Mutating a nanobody against a DUF7698 domain-containing protein

The target, a DUF7698 domain-containing protein from Actinomycetes: MNTIEALETQVACRTQTSHRAVLTAYMDTQKADNELLDFFGVIFDADIPAIITELKELGIGEFTISVGQTDMATLLWSFAEHGAAVNGLVKVKSAYVDWTTGEHPMVPAFHLTIT

The starting nanobody, numbered sequentially rather than by an antibody scheme: QVQLVESGGGPVEAGGSLRLSCAASGRTDSIAVYAWFRQAPGKEREFLSVLFVGIGYTSIADSVKGRFTMSRDPAKITVYLQMNGLKPEDTAVYYCAALPGPNSYDPEEAKKQLDWGQGTQVTVSS

Modelled complex:
């Protein structure tokens, strides 16, 4: 493996984690039957630029974040630094299923846009 | 692995209240769900309530809604079951349970993967 191939492999691995985050959001959004793409799973700060790039490539300019991570303020600032606007709170269906009702509960989520 | 220790059970008169505690230890940073169940003599284990840690959502079974409340203290890694208006039919062993992560979103599959505490006896006299 030459130096160029090694660097491309490292970039692909980092891109793969960001792509897996977007793919997981698609699957969770479908499970909950949400209208907008919702990020229910943990988002790593280092993945945010690649996530935004992929969303733009897919033509997605609007999405939500319902995951409750410890560092939400830092996460939202990082999205804002990379060109996403944080528009406030909305309610979305969680990927979890309520054990009593069998339904996906409505939970708070941050609403974001990218241009 | 996660270890769960229930406490706060015991005898209580009808109409009284008890607060059960469940202290978690071990790999508690991976716990996605806490739940309370009970089992009366000769009966199957009955679901009472569930708490989803990541979203702070709780749900209570209809049979005890309005009388029982589930809560969590993240600082102490402890969940609680507040039981008010106790009746003789609430007499049972009460179990705390936890679902380690990654979790199943499906309730029936999730319940099969629960880690269980040893239980605490609640006895309600008339």
């Amino acid at each position: 493996m030459n130096t160029i191939e090694a660097l491309e492999t490292q970039v692909a691995c980092r891109t793969q984690t960001s792509h897996r985050a977007v793919l997981t959001a698609y699957m969770d959004t479908q499970k909950a039957d949400n209208e907008l793409l919702d990020f229910f799973g943990v988002i790593f700060d280092a993945d945010i630029p690649a996530i935004i790039t992929e969303l733009k490539e897919l033509g997605i300019g609007e999405f939500t974040i319902s995951v409750g991570q410890t560092d939400m303020a830092t996460l939202l600032w990082s999205f804002a630094e990379h060109g996403a606007a944080v528009n406030g709170l909305v309610k979305v269906k969680s990927a979890y299923v309520d054990w009593t009702t069998g339904e996906h509960p409505m939970v708070p989520a941050f609403h974001l846009t990218i241009t | 692995q996660v270890q769960l220790v229930e406490s706060g059970g015991g005898p209580v008169e009808a109409g009284g209240s008890l607060r059960l505690s469940c202290a978690a230890s071990g790999r508690t940073d991976s716990i996605a769900v806490y739940a309370w169940f009970r089992q009366a003599p000769g009966k199957e284990r009955e679901f009472l309530s569930v708490l989803f840690v990541g979203i702070g959502y709780t749900s209570i079974a209809d049979s005890v809604k309005g009388r029982f409340t589930m809560s969590r203290d993240p600082a102490k890694i402890t969940v609680y079951l507040q039981m008010n208006g106790l009746k003789p039919e609430d007499t049972a062993v009460y179990y705390c349970a936890a679902l380690p992560g990654p979790n199943s979103y499906d309730p029936e599959e999730a319940k099969k993967q629960l880690d269980w505490g040893q239980g605490t006896q609640v006895t309600v006299s008339s």

All structures and binding effects here are computed estimates, untested by experiment.

1. What happens with aspartate in place of Tyr57, tryptophan in place of Asn103 and isoleucine in place of Tyr105? In the starting nanobody, our template, CDR2's Tyr57 hydrogen-bonds to target Asp98 and touches Pro105. In CDR3, Asn103 has no steady partner, while Tyr105 lies against target Asp28, Lys31, Phe40, Ala95 and Tyr96. Prediction: The design ranks far worse. No reliable binding arrangement emerges. Losing two contacting rings may be responsible, but the mutations cannot be judged separately.

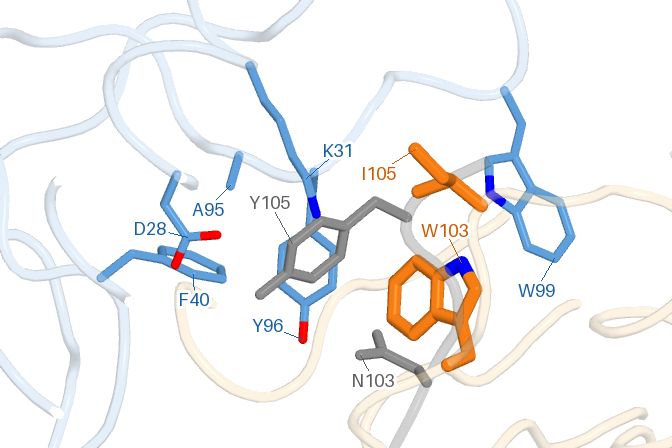
Isoleucine in place of Tyr105 and tryptophan in place of Asn103, overlaid on the template near target Asp28 and Tyr96, with old side chains gray, new ones orange and target residues blue. These views use one predicted model apiece and draw its polar contacts as dashes; some don't hold up in repeat predictions, and the text doesn't count them.

2. What about leucine in place of Val33, isoleucine in place of Ser104 and arginine in place of Tyr105? CDR1's Val33 touches target Trp99, CDR3's Ser104 lacks a lasting contact, and Tyr105 covers the patch around target Asp28. Prediction: The modelled interface improves, and this design becomes the template. Leu33 still meets target Trp99, though binder Leu114 no longer does, and Ile104 grazes target Tyr96. Arg105 forms a salt bridge with Asp28 on a target helix. Pairing opposite charges plausibly helps, although three mutations share the result.

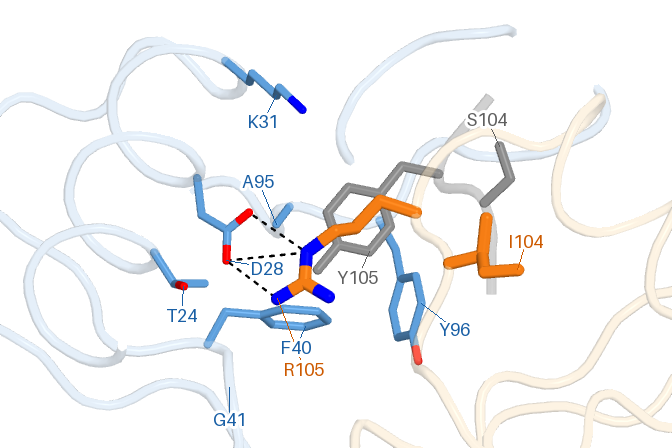
Arginine in place of Tyr105 and isoleucine in place of Ser104, near target Asp28, Phe40 and Tyr96.

3. What does asparagine in place of Gly101 do? This CDR3 glycine has no steady target contact. Prediction: The design ranks better and is carried forward. Asn101 finds no partner either. Elsewhere, Ile55 gains contact with target Phe40 and Arg105 with target Tyr96, while binder Asn103 loses its hydrogen bond and packing with Tyr96. The effect seems indirect, perhaps because replacing flexible glycine restrains the loop.

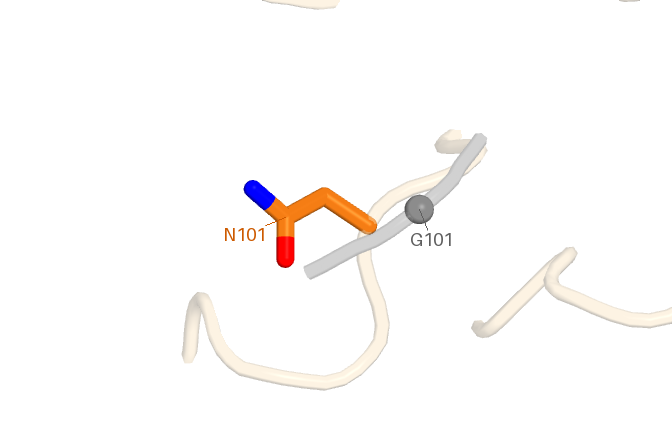
Asparagine in place of Gly101, with the old binder overlaid on the new pose and no target residue near enough to draw.

4. How do valine in place of Ala32, valine in place of Leu33 and methionine in place of Ile55 fare? In CDR1, Ala32 grazes target Tyr96 and Leu33 meets target Trp99; CDR2's Ile55 rests against target Phe40, Tyr96 and Val107. Prediction: Predicted affinity decreases, so the template stays. Both valines now touch target Tyr96 and Met55 keeps isoleucine's partners, but binder Ile60 loses its backbone hydrogen bond to target Thr100. That loss may outweigh the added packing.

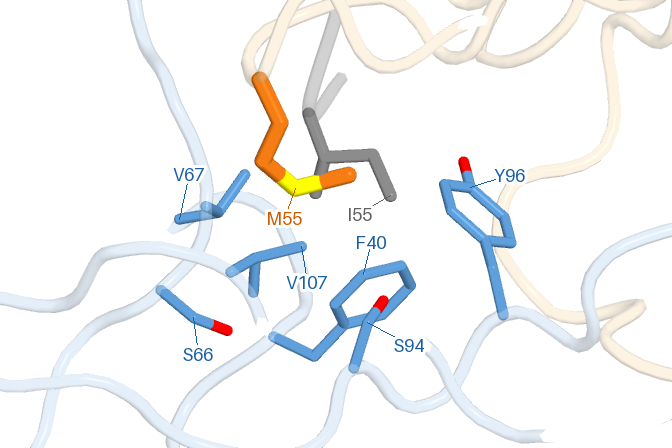
Methionine in place of Ile55, near target Phe40, Tyr96 and Val107.

5. What follows from isoleucine in place of Phe52 and phenylalanine in place of Ser59? Both sit in CDR2, where Phe52 lies against target Tyr96 and Trp99, and Ser59 hydrogen-bonds to target Asp98 and Thr100. Prediction: The modelled interface deteriorates sharply. The binder cannot be placed with confidence. Losing either the ring's broad surface or serine's hydroxyl could explain this.

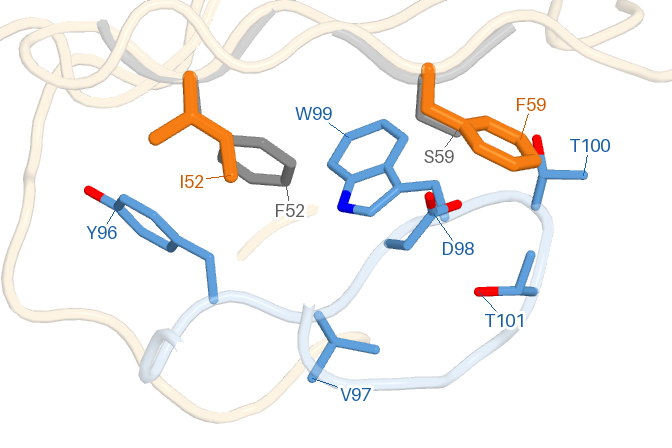
Phenylalanine in place of Ser59 and isoleucine in place of Phe52, overlaid on the template near target Tyr96 through Thr101.

6. What comes of valine in place of Leu114? This CDR3 residue makes no lasting target contact in the template. Prediction: This design ranks far worse, with no dependable placement on the target. Direct contacts do not explain it; leucine may help support the shape of CDR3.

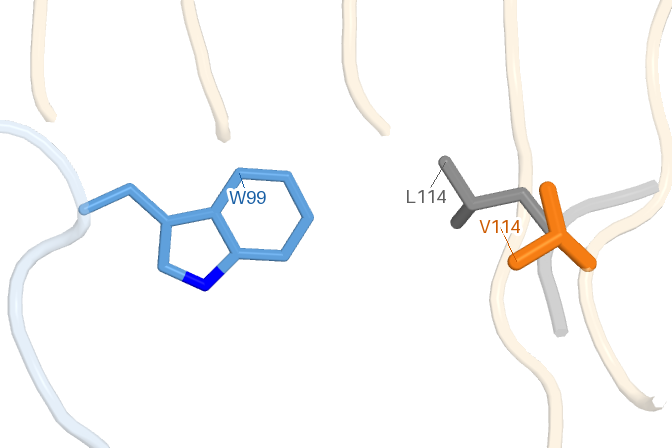
Valine in place of Leu114, overlaid on the template near target Trp99.

7. What if we put asparagine in place of Gly54, asparagine in place of Ser59 and leucine in place of Pro107? CDR2's Gly54 skims target Val67, Gly68 and Gln69; Ser59 bonds to target Asp98 and Thr100; CDR3's Pro107 touches target Val97 and Trp99. Prediction: Predicted affinity decreases greatly. Asn59 keeps both hydrogen-bond partners, and new contacts appear, including binder Phe47 against target Thr100. However, Leu107 misses target Val97, and Ile60 loses its backbone bond to target Thr100. The gains may come with a poorer overall fit.

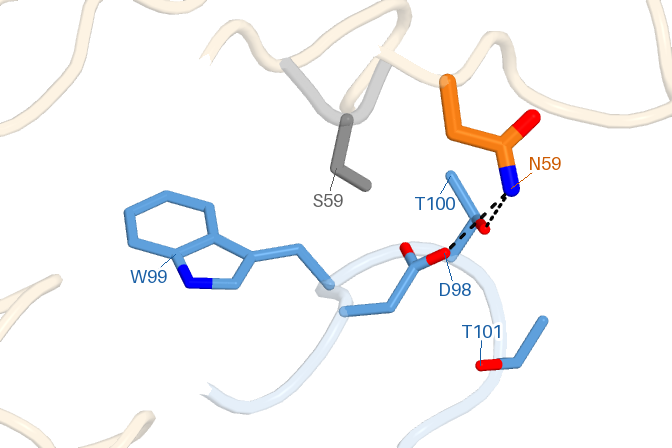
Asparagine in place of Ser59, near target Asp98 and Thr100.

8. How about glycine in place of Ala32, isoleucine in place of Leu33 and tyrosine in place of Phe52? Ala32 brushes target Tyr96, Leu33 touches target Trp99, and Phe52 meets both. Prediction: The design ranks far worse than the template. Tyr52 adds hydrogen bonds to target Trp99 and the Val97 backbone, and Ile33 reaches target Tyr96. Yet Ile55 loses target Tyr96, and the binder's Ile60 backbone bond disappears. Extra flexibility or altered branching in CDR1 might disturb the fit, but no mutation is isolated.

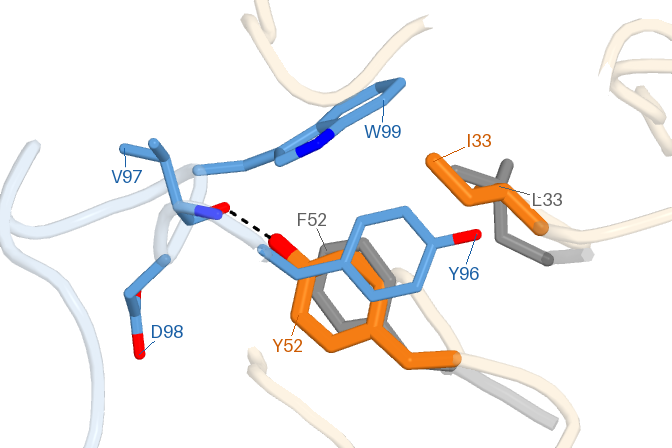
Tyrosine in place of Phe52 and isoleucine in place of Leu33, near target Tyr96 through Trp99.

9. What would you expect from tryptophan in place of Tyr57? The tyrosine hydrogen-bonds to target Asp98 and lies against both it and target Pro105. Prediction: The modelled interface deteriorates. Trp57 keeps only Pro105, while Ile55 loses target Phe40 and Ile60 its bond to target Thr100. The larger ring probably cannot substitute for a hydroxyl positioned to donate to aspartate.

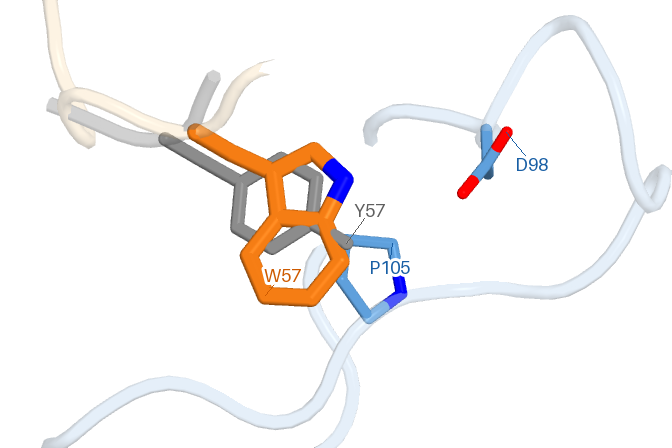
Tryptophan in place of Tyr57, near target Asp98 and Pro105.

10. What results from phenylalanine in place of Tyr57, tryptophan in place of Ser59 and asparagine in place of Pro107? Tyr57 and Ser59 both bond to target Asp98, Ser59 also to target Thr100, and Pro107 touches target Val97 and Trp99. Prediction: There is a large decrease in predicted affinity, and no trustworthy pose. Removing both hydroxyls that serve Asp98 is a plausible cause, though losing proline's rigidity may contribute.

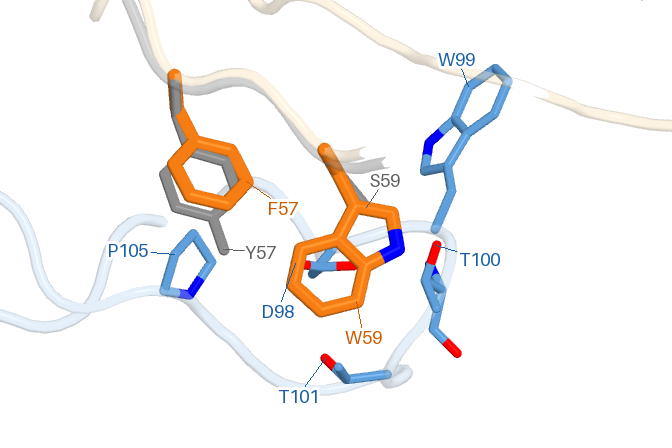
Tryptophan in place of Ser59 and phenylalanine in place of Tyr57, overlaid on the template near target Asp98, Thr100 and Pro105.

11. And isoleucine in place of both Leu33 and Ser59? Leu33 rests on target Trp99, while Ser59 bonds to the residues on either side of it. Prediction: The design ranks far worse, and its placement is uncertain. Isoleucine's side chain cannot supply serine's hydrogen bonds, but Ile33, also present in design 8, may share the blame.

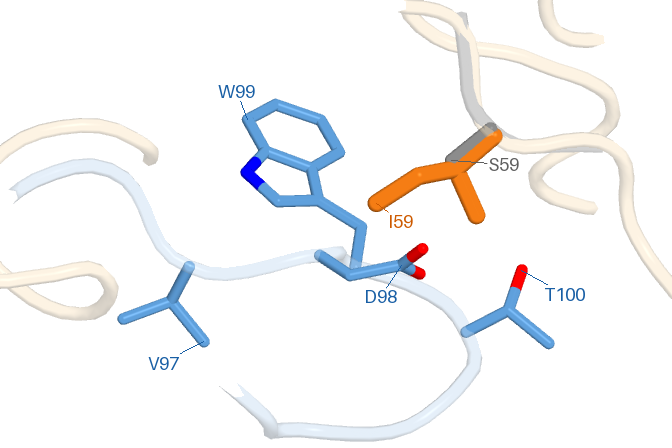
Isoleucine in place of Ser59, overlaid on the template near target Asp98 and Thr100.

12. What does leucine in place of Arg105 bring? The arginine pairs with target Asp28 and touches Phe40, Ala95 and Tyr96. Prediction: Predicted affinity decreases. Leu105 keeps those packing partners and adds target Lys31, but the salt bridge is gone, and Ile55 loses target Val107. This single mutation suggests that nonpolar packing alone serves this patch less well than packing with a positive charge.

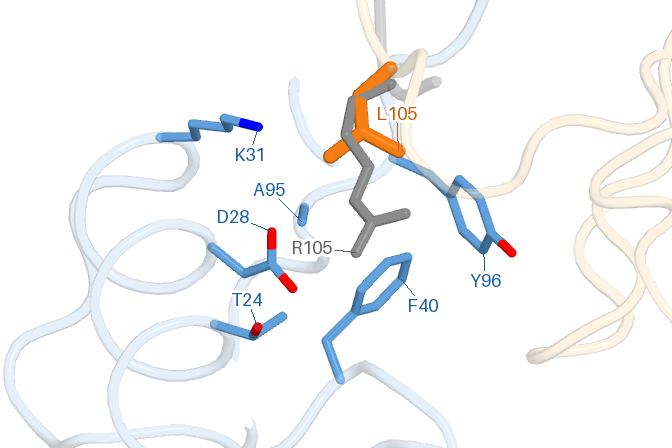
Leucine in place of Arg105, near target Asp28, Lys31 and Phe40.

13. How does the binder respond to proline in place of Val50 and lysine in place of Ile55? In CDR2, Val50 touches target Trp99, and Ile55 meets target Phe40, Tyr96 and Val107. Prediction: The modelled interface deteriorates severely, leaving no convincing arrangement. Proline may distort the backbone, and lysine may bring a charge into a nonpolar patch; either could suffice.

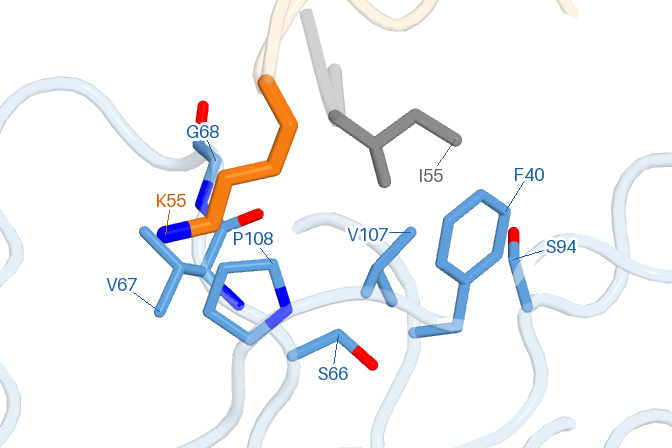
Lysine in place of Ile55, overlaid on the template near target Phe40 and Val107.

14. What happens with aspartate in place of Gly56 and glutamine in place of Ala110? CDR2's Gly56 lacks a steady partner, and CDR3's Ala110 touches target Trp99. Prediction: Predicted affinity increases, making this the new template. Gln110 hydrogen-bonds to target Trp99, while Asp56 finds no lasting contact. Binder Ala35 now also touches Trp99, and binder Pro102 makes a backbone hydrogen bond to target Tyr96. Glutamine's longer polar side chain is a likely contributor, though aspartate could act indirectly.

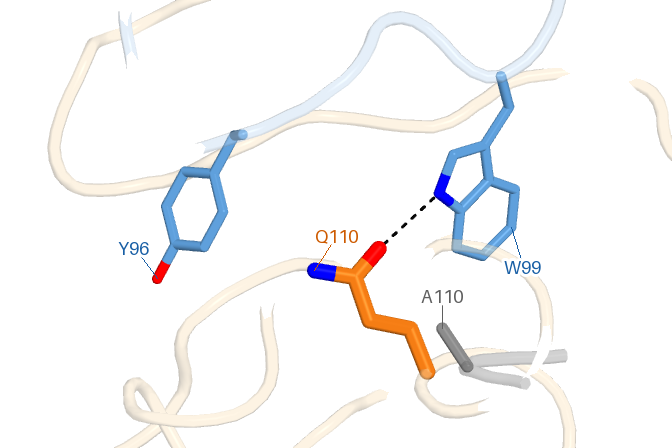
Glutamine in place of Ala110, near target Tyr96 and Trp99.

15. What of glutamine in place of Ala32, valine in place of Ala35 and asparagine in place of Gly54? Ala32 grazes target Tyr96, CDR1's Ala35 meets target Trp99, and Gly54 skims target Val67 and Gly68. Prediction: Against the new template, the design ranks far worse and has no reliable pose. All three mutations add bulk close to the target, so crowding is a reasonable guess.

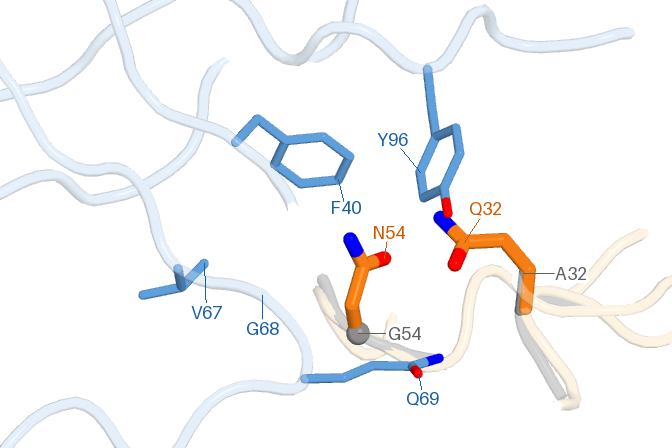
Asparagine in place of Gly54 and glutamine in place of Ala32, overlaid on the template near target Val67, Gly68 and Tyr96.

16. Where do leucine in place of Phe52, serine in place of Gly54 and proline in place of Arg105 lead? Phe52 covers target Tyr96, Val97 and Trp99, Gly54 brushes target Val67 and Gly68, and Arg105 pairs with target Asp28. Prediction: Predicted affinity decreases steeply. The pose is too uncertain to read contacts from. Giving up an aromatic ring and a positive charge probably hurts, and serine may add crowding.

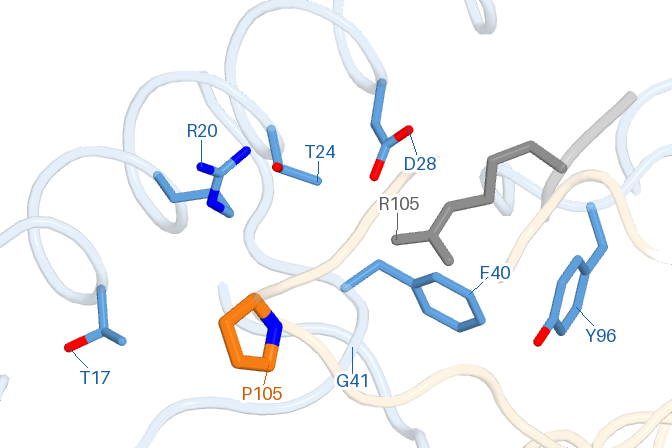
Proline in place of Arg105, overlaid on the template near target Asp28, Phe40 and Tyr96.

17. What do arginine in place of Ser30 and tyrosine in place of Phe52 do? CDR1's Ser30 has no regular partner; Phe52 lies against target Tyr96, Val97 and Trp99. Prediction: The ranking is essentially unchanged, and the template stays. Arg30 finds no steady contact. Tyr52 trades packing on target Trp99 for hydrogen bonds to it and the Val97 backbone, which may only repay the cost of taking a hydroxyl out of water. This suggests that tyrosine alone does not account for design 8.

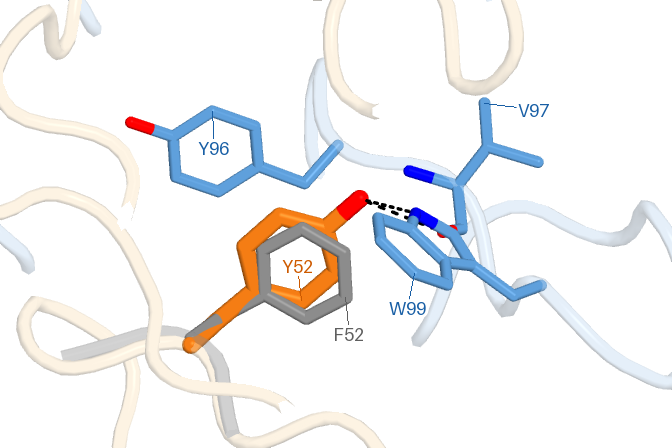
Tyrosine in place of Phe52, near target Tyr96, Val97 and Trp99.

18. How do histidine in place of Ala35 and valine in place of Pro107 fare? Both original residues touch target Trp99, and Pro107 also meets target Val97. Prediction: The modelled interface deteriorates greatly, and the binder shifts. His35 hydrogen-bonds to target Tyr96, binder Val107 keeps only target Val97, and binder Leu33 and Val50 leave Trp99 for Tyr96. The pocket apparently no longer accommodates the tryptophan as before.

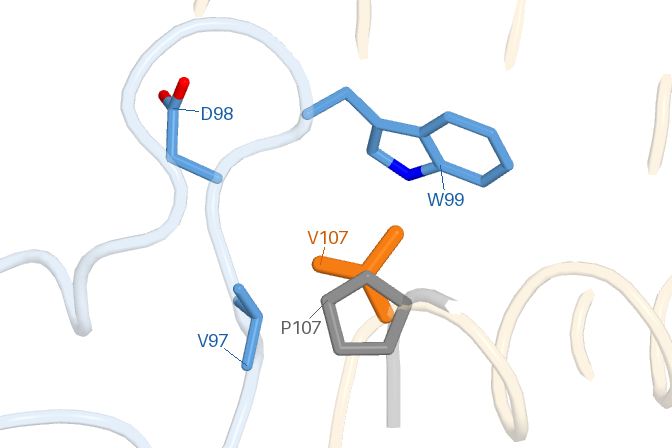
Valine in place of Pro107, near target Val97 and Trp99.

Design 14 is the best overall, ranking far better than the start, with moderate confidence in its modelled interface. It carries Leu33, Asp56, Asn101, Ile104, Arg105 and Gln110.

Its sequence: QVQLVESGGGPVEAGGSLRLSCAASGRTDSIALYAWFRQAPGKEREFLSVLFVGIDYTSIADSVKGRFTMSRDPAKITVYLQMNGLKPEDTAVYYCAALPNPNIRDPEEQKKQLDWGQGTQVTVSS

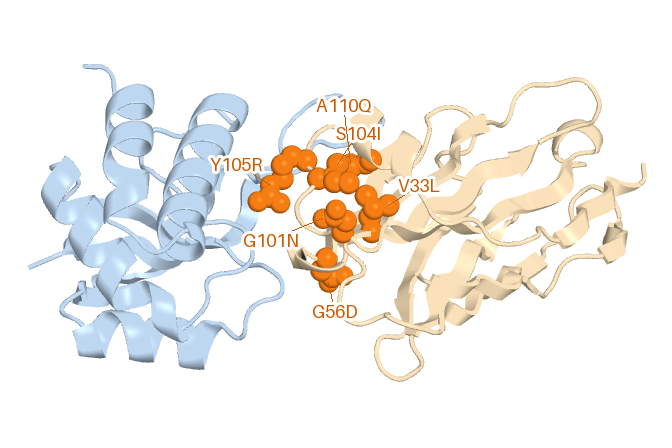
The whole final complex, with the target pale blue, the binder pale orange and side chains that differ from the start as orange spheres.

What does this target want from a binder? The predictions favor a largely nonpolar pocket around its loop residue Trp99, lined by binder Leu33, Ala35, Val50, Phe52, Pro107, Lys111 and framework Phe37 and Phe47, with Gln110 supplying a hydrogen bond. Either phenylalanine or tyrosine appears acceptable at position 52. They also favor hydroxyls at binder Tyr57 and Ser59 for target Asp98, bonds from Ser59 and the Ile60 backbone to target Thr100, nonpolar Ile55 against target Phe40, Tyr96 and Val107, and positive Arg105 opposite target Asp28.

The predictions disfavor tryptophan at binder position 57, leucine at 105 and shortening Leu114 to valine. With less certainty, because the mutations come in groups, they argue against enlarging binder Ala32, Ala35, Gly54 or Ser59, replacing Pro107, or putting proline at 50 or a charge at 55. Added contacts seem to offer little when they disturb the existing fit around the target's Trp99 loop.